# Side-chain replacements in a minibinder against cystatin-B

Target, cystatin-B from Pseudocrenilabrinae: MADVICGGWSETKTADEQIQKICDNVKNQVEKETHENYVEFHAVEYRSQVVAGANYLIKVHVGGTSYLHLMVWQRLPCDGGQDALTGVQQHHHKDDPLVPF

Starting minibinder: GLLTEEDVARLIRRANRVLDRAERKYRRLRREGMSDEDREAFEEFFDMYADAMEDAWDLVWKLAAGEPASDAEHRRVRSKMRDLFKQGRRVLQ

The predicted pose of the binder on its target:
């Protein structure tokens, strides 16, 4: 309940092709921040929050038992529609819940 | 009538402003002690917000891409936004 009142975040949903594209758009920024080069970079799940734009919180599988949680802000299309990486959490596991940060 | 990309963007921005006000009031009432009735009304608003805005977000991107959206998609967004603003006024009064 506290999570819902902090901006109308969706429930956790299975990632699709659109979410994978967002991840691909910010992959270089993620690699720069984590100092890693990811051979696997597969979006698994996400939550979204529509504000003036949308925040996406995405669980990304990067191989083995290792997962990232990414925060990405996507602008409204009339504002340019770009994806911007706003946060990264490393060393997550498959079943770790997506908690806005 | 049918919503334009600009119409949907305006609805999204307006709804976001209502959300900001609702969150501030909700946090204040939580600190002061919130009745079950008030808590339930705010939780309903936040659920309605997430639901309506998901449809509005899908529609705004569809319109920006020049893709046709059905009359039903337009009506759904219009109806959900109307209901959202009604509930917003209820929780902010």
């Amino acid at each position: 309940m506290a999570d819902v009142i902090c901006g109308g975040w969706s429930e956790t949903k299975t990632a699709d092709e659109q979410i994978q594209k967002i991840c691909d758009n910010v992959k270089n920024q993620v690699e720069k921040e984590t100092h890693e080069n990811y051979v696997e970079f597969h979006a698994v799940e996400y939550r979204s929050q529509v504000v003036a734009g949308a925040n996406y919180l995405i669980k990304v599988h990067v191989g083995g038992t290792s997962y990232l949680h990414l925060m990405v802000w996507q602008r409204l299309p009339c504002d340019g529609g770009q994806d911007a990486l706003t946060g990264v959490q490393q060393h997550h596991h498959k079943d770790d819940p997506l908690v806005p940060f | 009538g049918l919503l334009t990309e600009e119409d949907v963007a305006r609805l999204i921005r307006r709804a976001n402003r209502v959300l900001d006000r609702a969150e501030r009031k909700y946090r204040r009432l939580r600190r002061e002690g919130m009745s079950d009735e008030d808590r339930e009304a705010f939780e309903e608003f936040f659920d309605m917000y997430a639901d309506a805005m998901e449809d509005a977000w899908d529609l705004v991107w569809k319109l920006a891409a020049g893709e046709p959206a059905s009359d039903a998609e337009h009506r759904r967004v219009r109806s959900k936004m109307r209901d959202l603003f009604k509930q917003g006024r209820r929780v902010l009064q």

All structures and outcomes described here were computed, and none was checked by experiment.

## The target's N-terminal segment and the patch around V50

The first mutant combined E23D in the binder's first helix with W61M in its second. E23 had rested against target C6 and hydrogen-bonded to the backbone of G7, while W61 had covered target Q74, P77 and G81. With these replacements, affinity for the target was predicted to increase, and the mutant became the running best.

D23 now lay against target I5, as did binder L19, and binder R27 bonded to the backbone of target V4. M61 kept only target P77, and binder W57 and V60 lost touch with target Q74 and P77, respectively. A closer fit along the target's N-terminal segment may have outweighed those losses, though neither replacement could be credited alone.

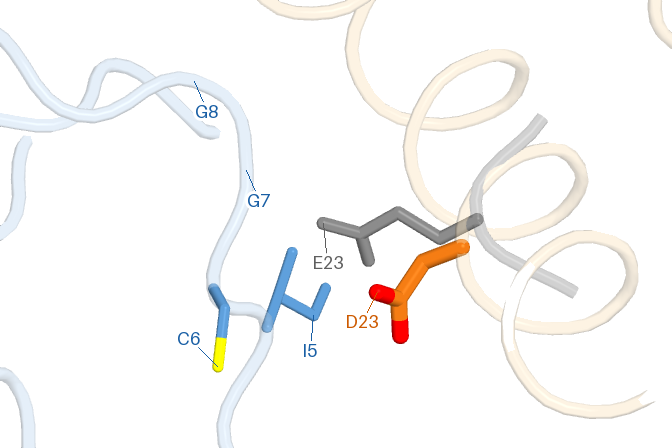
E23D beside target I5, C6, G7 and G8, with the old side chain in gray, the new one in orange and target residues in blue. Here and below, any dashes link polar atoms that lie close in one sampled model; the text follows the consensus of the predictions, so the two can differ.

The next mutant carried N16Y and Y49E. Binder N16 had touched target V51 and bonded to the backbone of A52, and Y49 had lain against target G8 and V50, bonding to the latter's backbone. Predicted binding was worse than that of the running best. Y16 reached target I5 and V51, but E49 only grazed its partners, and the backbone bonds were gone. Placing a charge where an aromatic ring had covered nonpolar surface may have contributed.

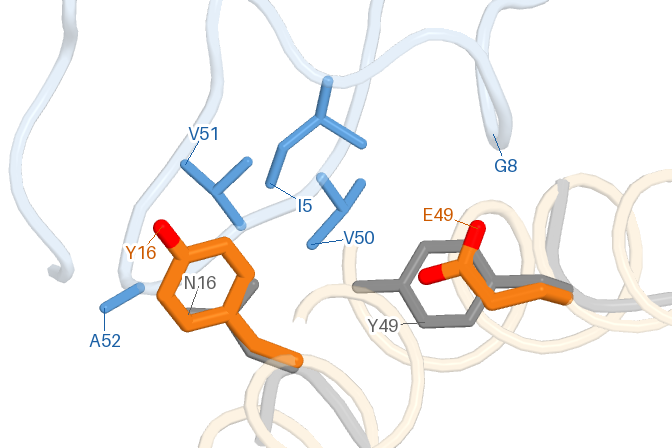
N16Y and Y49E with target I5, G8, V50, V51 and A52.

D20Q replaced a first-helix aspartate that only brushed target I5. Modelled affinity came out higher than that of the running best, so Q20 was carried forward. The glutamine made equally little contact, and binder N16 lost its bond to target A52, so the contacts did not explain the gain. Removing a negative charge near a hydrophobic side chain was one possible benefit.

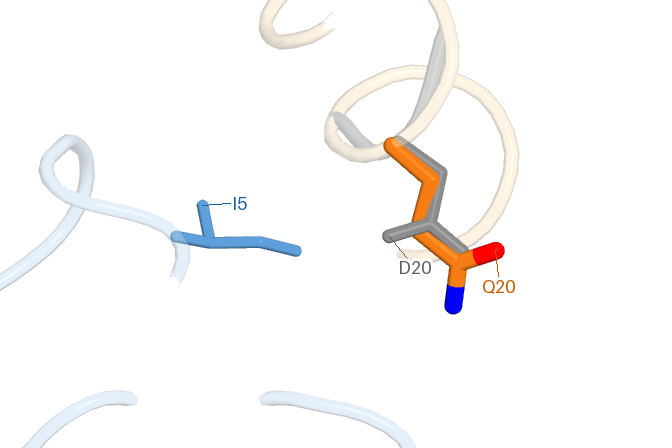
D20Q next to target I5.

D23E restored the original glutamate where the binder's aspartate had leaned on target I5. Predicted affinity was essentially unaltered, and D23 stayed. E23 kept that contact and added hydrogen bonds to the backbone of target C6 and G7. Such bonds may do little more than repay the cost of displacing water and ordering a flexible side chain.

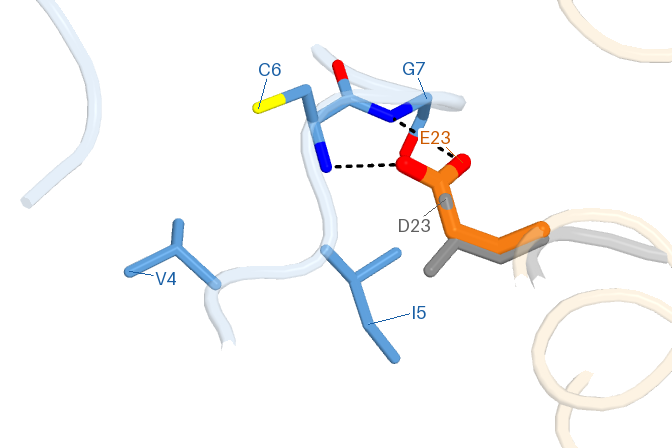
D23E alongside target V4, I5, C6 and G7.

F46E and M53W changed the second helix, where F46 had sat against target G7 and M53 against target V50. Adding the pair was expected to make binding far weaker. The binder could no longer be placed on the target with confidence. The glutamate may have spoiled a nonpolar contact, the tryptophan may have been too large, or both.

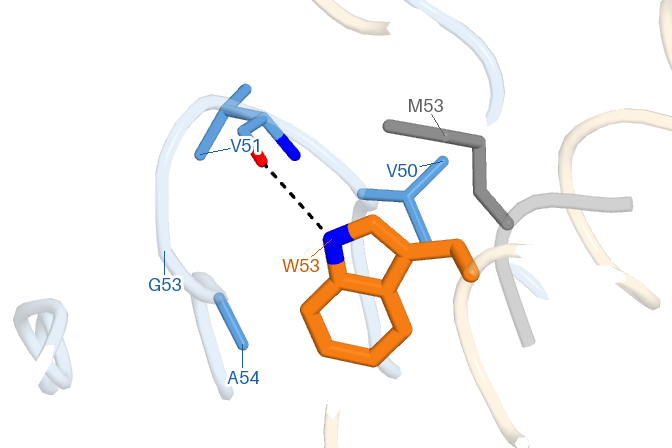
M53W near target V50, V51, G53 and A54.

R27K came paired with M53A. In the first helix, R27 had formed a salt bridge with target D3 and a hydrogen bond to the backbone of V4, while binder M53 had touched target V50. With both replacements, affinity was predicted to stay about the same, and neither was kept. K27 held the backbone bond without the salt bridge, A53 still reached target V50, and binder Y49 shifted from target G8 toward V50. The long methionine therefore seemed dispensable.

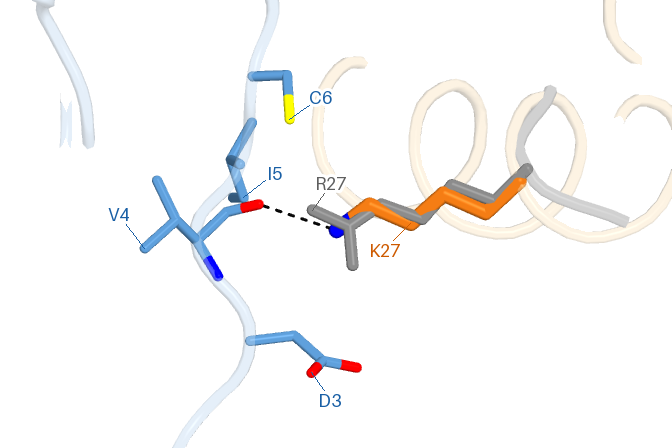
R27K with target D3, V4, I5 and C6.

## The P77 loop and the stretch from I5 to G8

M61N and A64M altered two second-helix residues that had both rested on target P77. Computed binding was far worse than that of the running best, and no reliable bound arrangement emerged. A proline ring offers a nonpolar surface, which asparagine may have matched poorly, and methionine may have needed more room than the alanine left.

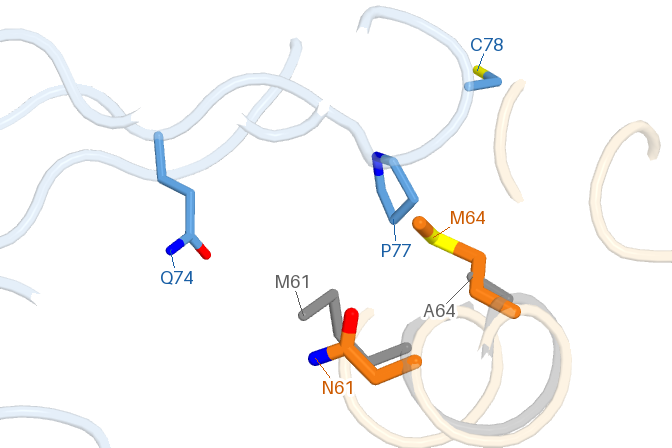
M61N and A64M laid onto the earlier design's pose, beside target Q74, P77 and C78.

A50G removed the methyl group with which this second-helix position had met target G8. Predicted affinity was similar to that of the running best, which kept its alanine. G50 scarcely reached the target, suggesting that the methyl contact had been worth little.

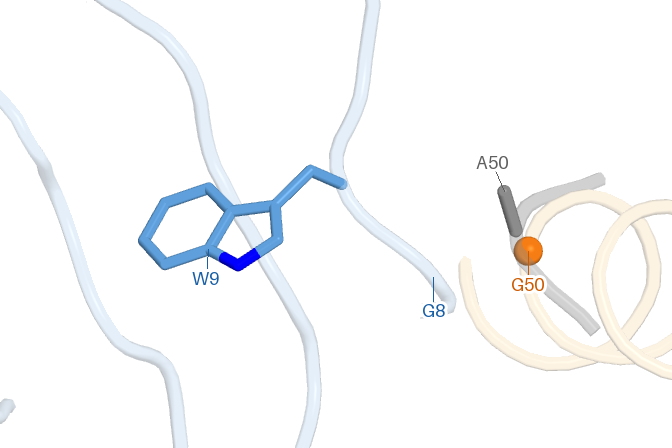
A50G beside target G8 and W9.

L19I and Q20F changed neighbours in the first helix. L19 had nestled against target I5, which Q20 had only skimmed. Predicted affinity was severely compromised, and the complex was too uncertain for its contacts to be read. Isoleucine branches closer to the backbone than leucine, and phenylalanine adds a rigid ring, so either could have disturbed the fit.

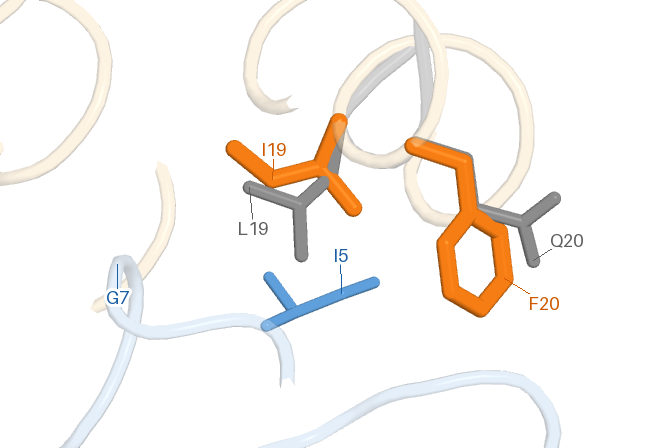
L19I and Q20F superimposed on the earlier design's pose, with target I5 and G7.

L19W then changed only the leucine that lay against target I5. This replacement was expected to make binding far weaker. W19 met target G7 instead, while target I5 left binder D23 and settled against binder E43 and F46. The large ring apparently displaced the target's N-terminal segment, a sign that shape mattered here as well as hydrophobicity.

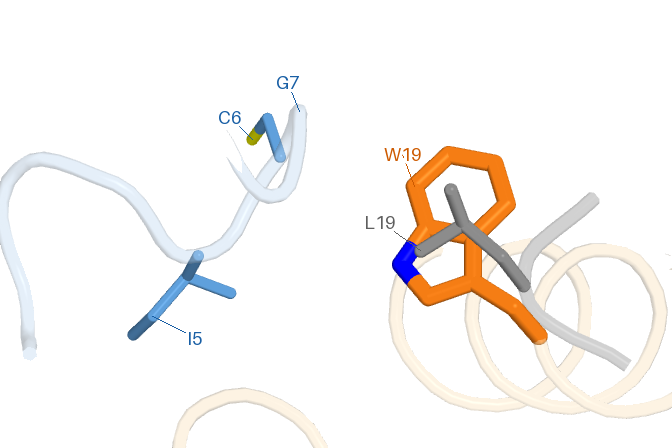
L19W with target I5, C6 and G7.

M53G and M61W replaced the binder methionines that had touched target V50 and P77, respectively. With this pair, affinity was predicted to rise, and the mutant became the running best.

G53 hardly touched target V50, but binder I12 and Y49 gained contact with it. The restored W61 again spanned target Q74, P77 and G81, and binder E5 bonded to the backbone of target C78. Removing the side chain at 53 may have let the helices settle around target V50 while tryptophan covered more of the loop. Their shares remained unclear, especially as the first mutant had improved while giving up W61.

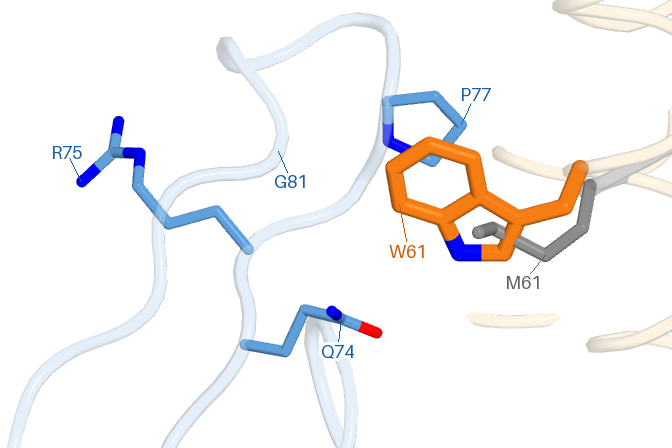
M61W against target Q74, R75, P77 and G81.

D23Y and A50S came next, at binder positions that had contacted target I5 and G8, respectively. Modelled binding was on par with that of the running best, and the pair was not adopted. Y23 covered target I5 and C6, and binder Q20 closed in on target I5. S50 kept target G8 and bonded to the backbone of S10. The added contacts may only have offset the cost of taking polar groups out of water.

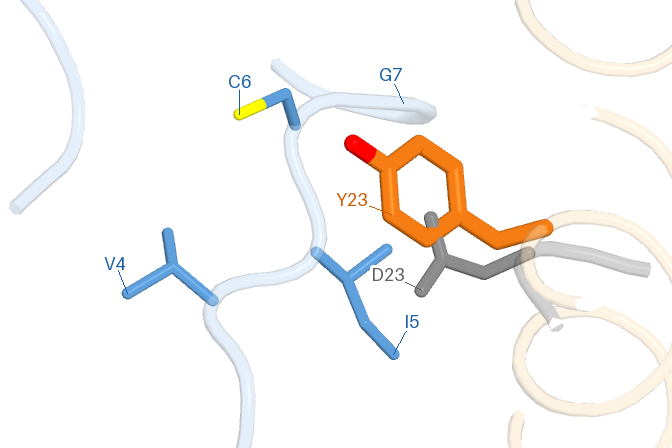
D23Y along target V4, I5, C6 and G7.

L19F and A64W enlarged the binder residues lying against target I5 and P77, respectively. Predicted affinity was far lower than that of the running best. W64 still touched target P77, but F19 moved to target G7, binder D23 lost target I5, and binder I12 lost target V50. The resemblance to L19W suggested that an aromatic ring again fitted poorly at 19, although W64 could also have done harm.

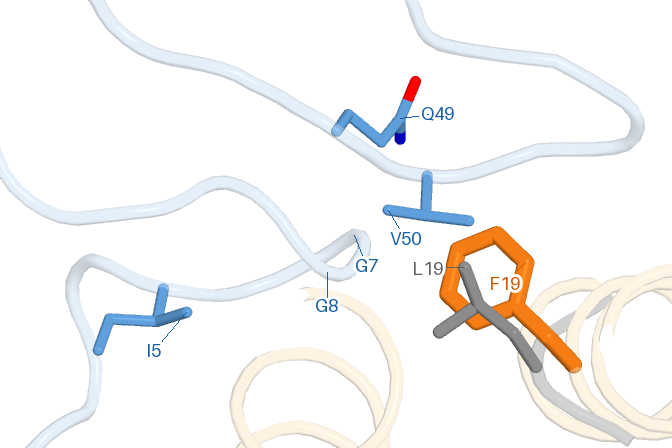
L19F among target I5, G7, G8, Q49 and V50.

## Around the target's charged K13 and D79

E5M and E54Q each removed a negative charge from the binder. E5, in the first helix, had bonded to the backbone of target C78, and E54, in the second, had formed a salt bridge with target K13. Computed affinity was effectively unaltered, so both glutamates stayed. M5 lay against target P77 and C78, Q54 hydrogen-bonded to target K13 and S48, and binder Y49 lost target G8. The new interactions plausibly made up for the old ones.

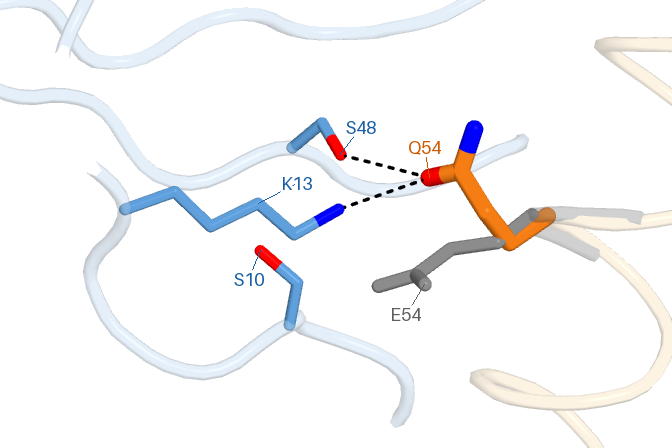
E54Q with target S10, K13 and S48.

R13D was combined with A50Y. In the first helix, R13 had lain along target L76 and formed a salt bridge with D79, while binder A50 had faced target G8. Adding these replacements was expected to weaken binding greatly. No trustworthy placement of the binder was found. Aspartate could have repelled target D79, and tyrosine could have crowded a site that had accepted glycine, alanine and serine.

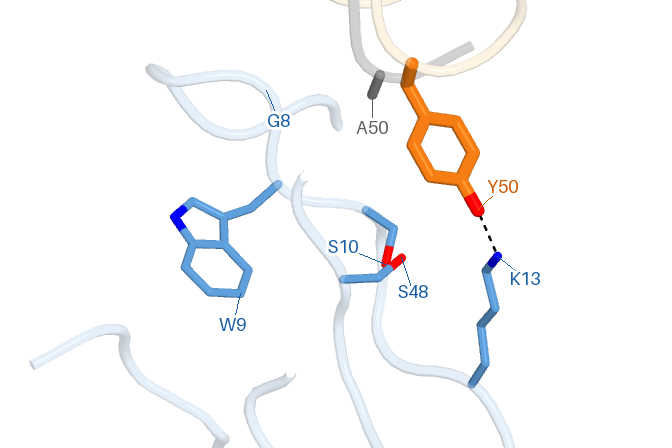
A50Y near target G8, W9, S10, K13 and S48.

R13F and Q20S replaced the same arginine, the partner of target L76 and D79, and the glutamine that grazed target I5. With these replacements, affinity was predicted to fall sharply. F13 touched target A52 and L76 but could not form the salt bridge, and binder E5 lost its bond to target C78. The missing charge pair was a likely cause, consistent with R13D, though a cost from S20 could not be excluded.

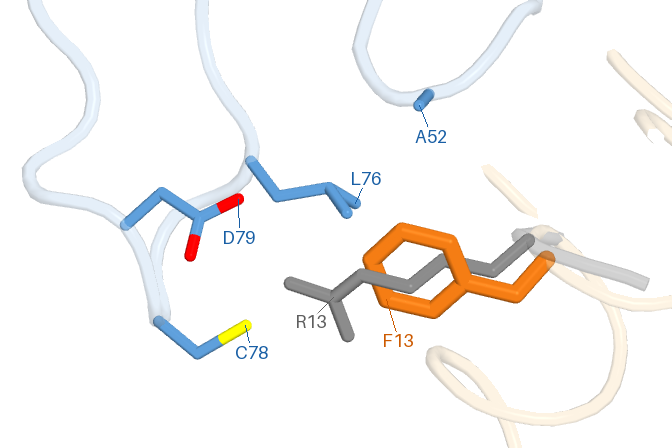
R13F beside target A52, L76, C78 and D79.

## The interface as a whole

The best design overall was the mutant that introduced M53G and M61W. It differed from the start by D20Q, E23D and M53G, since position 61 had returned to tryptophan. Its predicted binding was far better than that of the starting design, and its interface was modelled with confidence.

Final minibinder: GLLTEEDVARLIRRANRVLQRADRKYRRLRREGMSDEDREAFEEFFDMYADAGEDAWDLVWKLAAGEPASDAEHRRVRSKMRDLFKQGRRVLQ

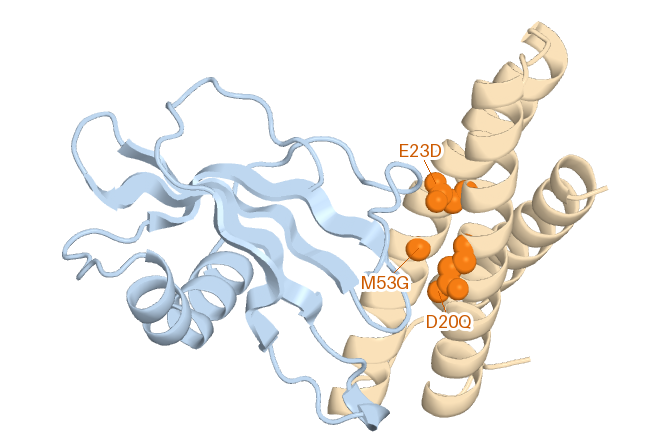
The whole final complex, with the target in pale blue, the binder in pale orange and the side chains that differ from the start as orange spheres.

The predictions favored a closely fitted, largely nonpolar face. Along the target's N-terminal segment, this meant binder L19 against target I5, F46 against target G7, and a small residue at 50 opposite target G8. Around target V50 and V51, they favored binder N16 and Y49, both able to bond to backbone, with glycine at 53 when paired with W61. Binder W57, never varied, stretched from target V50 to L76. The target loop from L76 to G81 was held by binder I12, V60, W61 and a small A64, with the positive R13 paired to target D79.

Neutral glutamine was preferred to aspartate at binder position 20, while positions 5, 23, 27 and 54 tolerated the alternatives tried. The clearest thing to avoid was a large aromatic residue at 19. On the weaker evidence of paired replacements, the predictions also disfavored removing R13, placing acidic residues at 46 or 49, and adding bulk at 50, 53 or 64.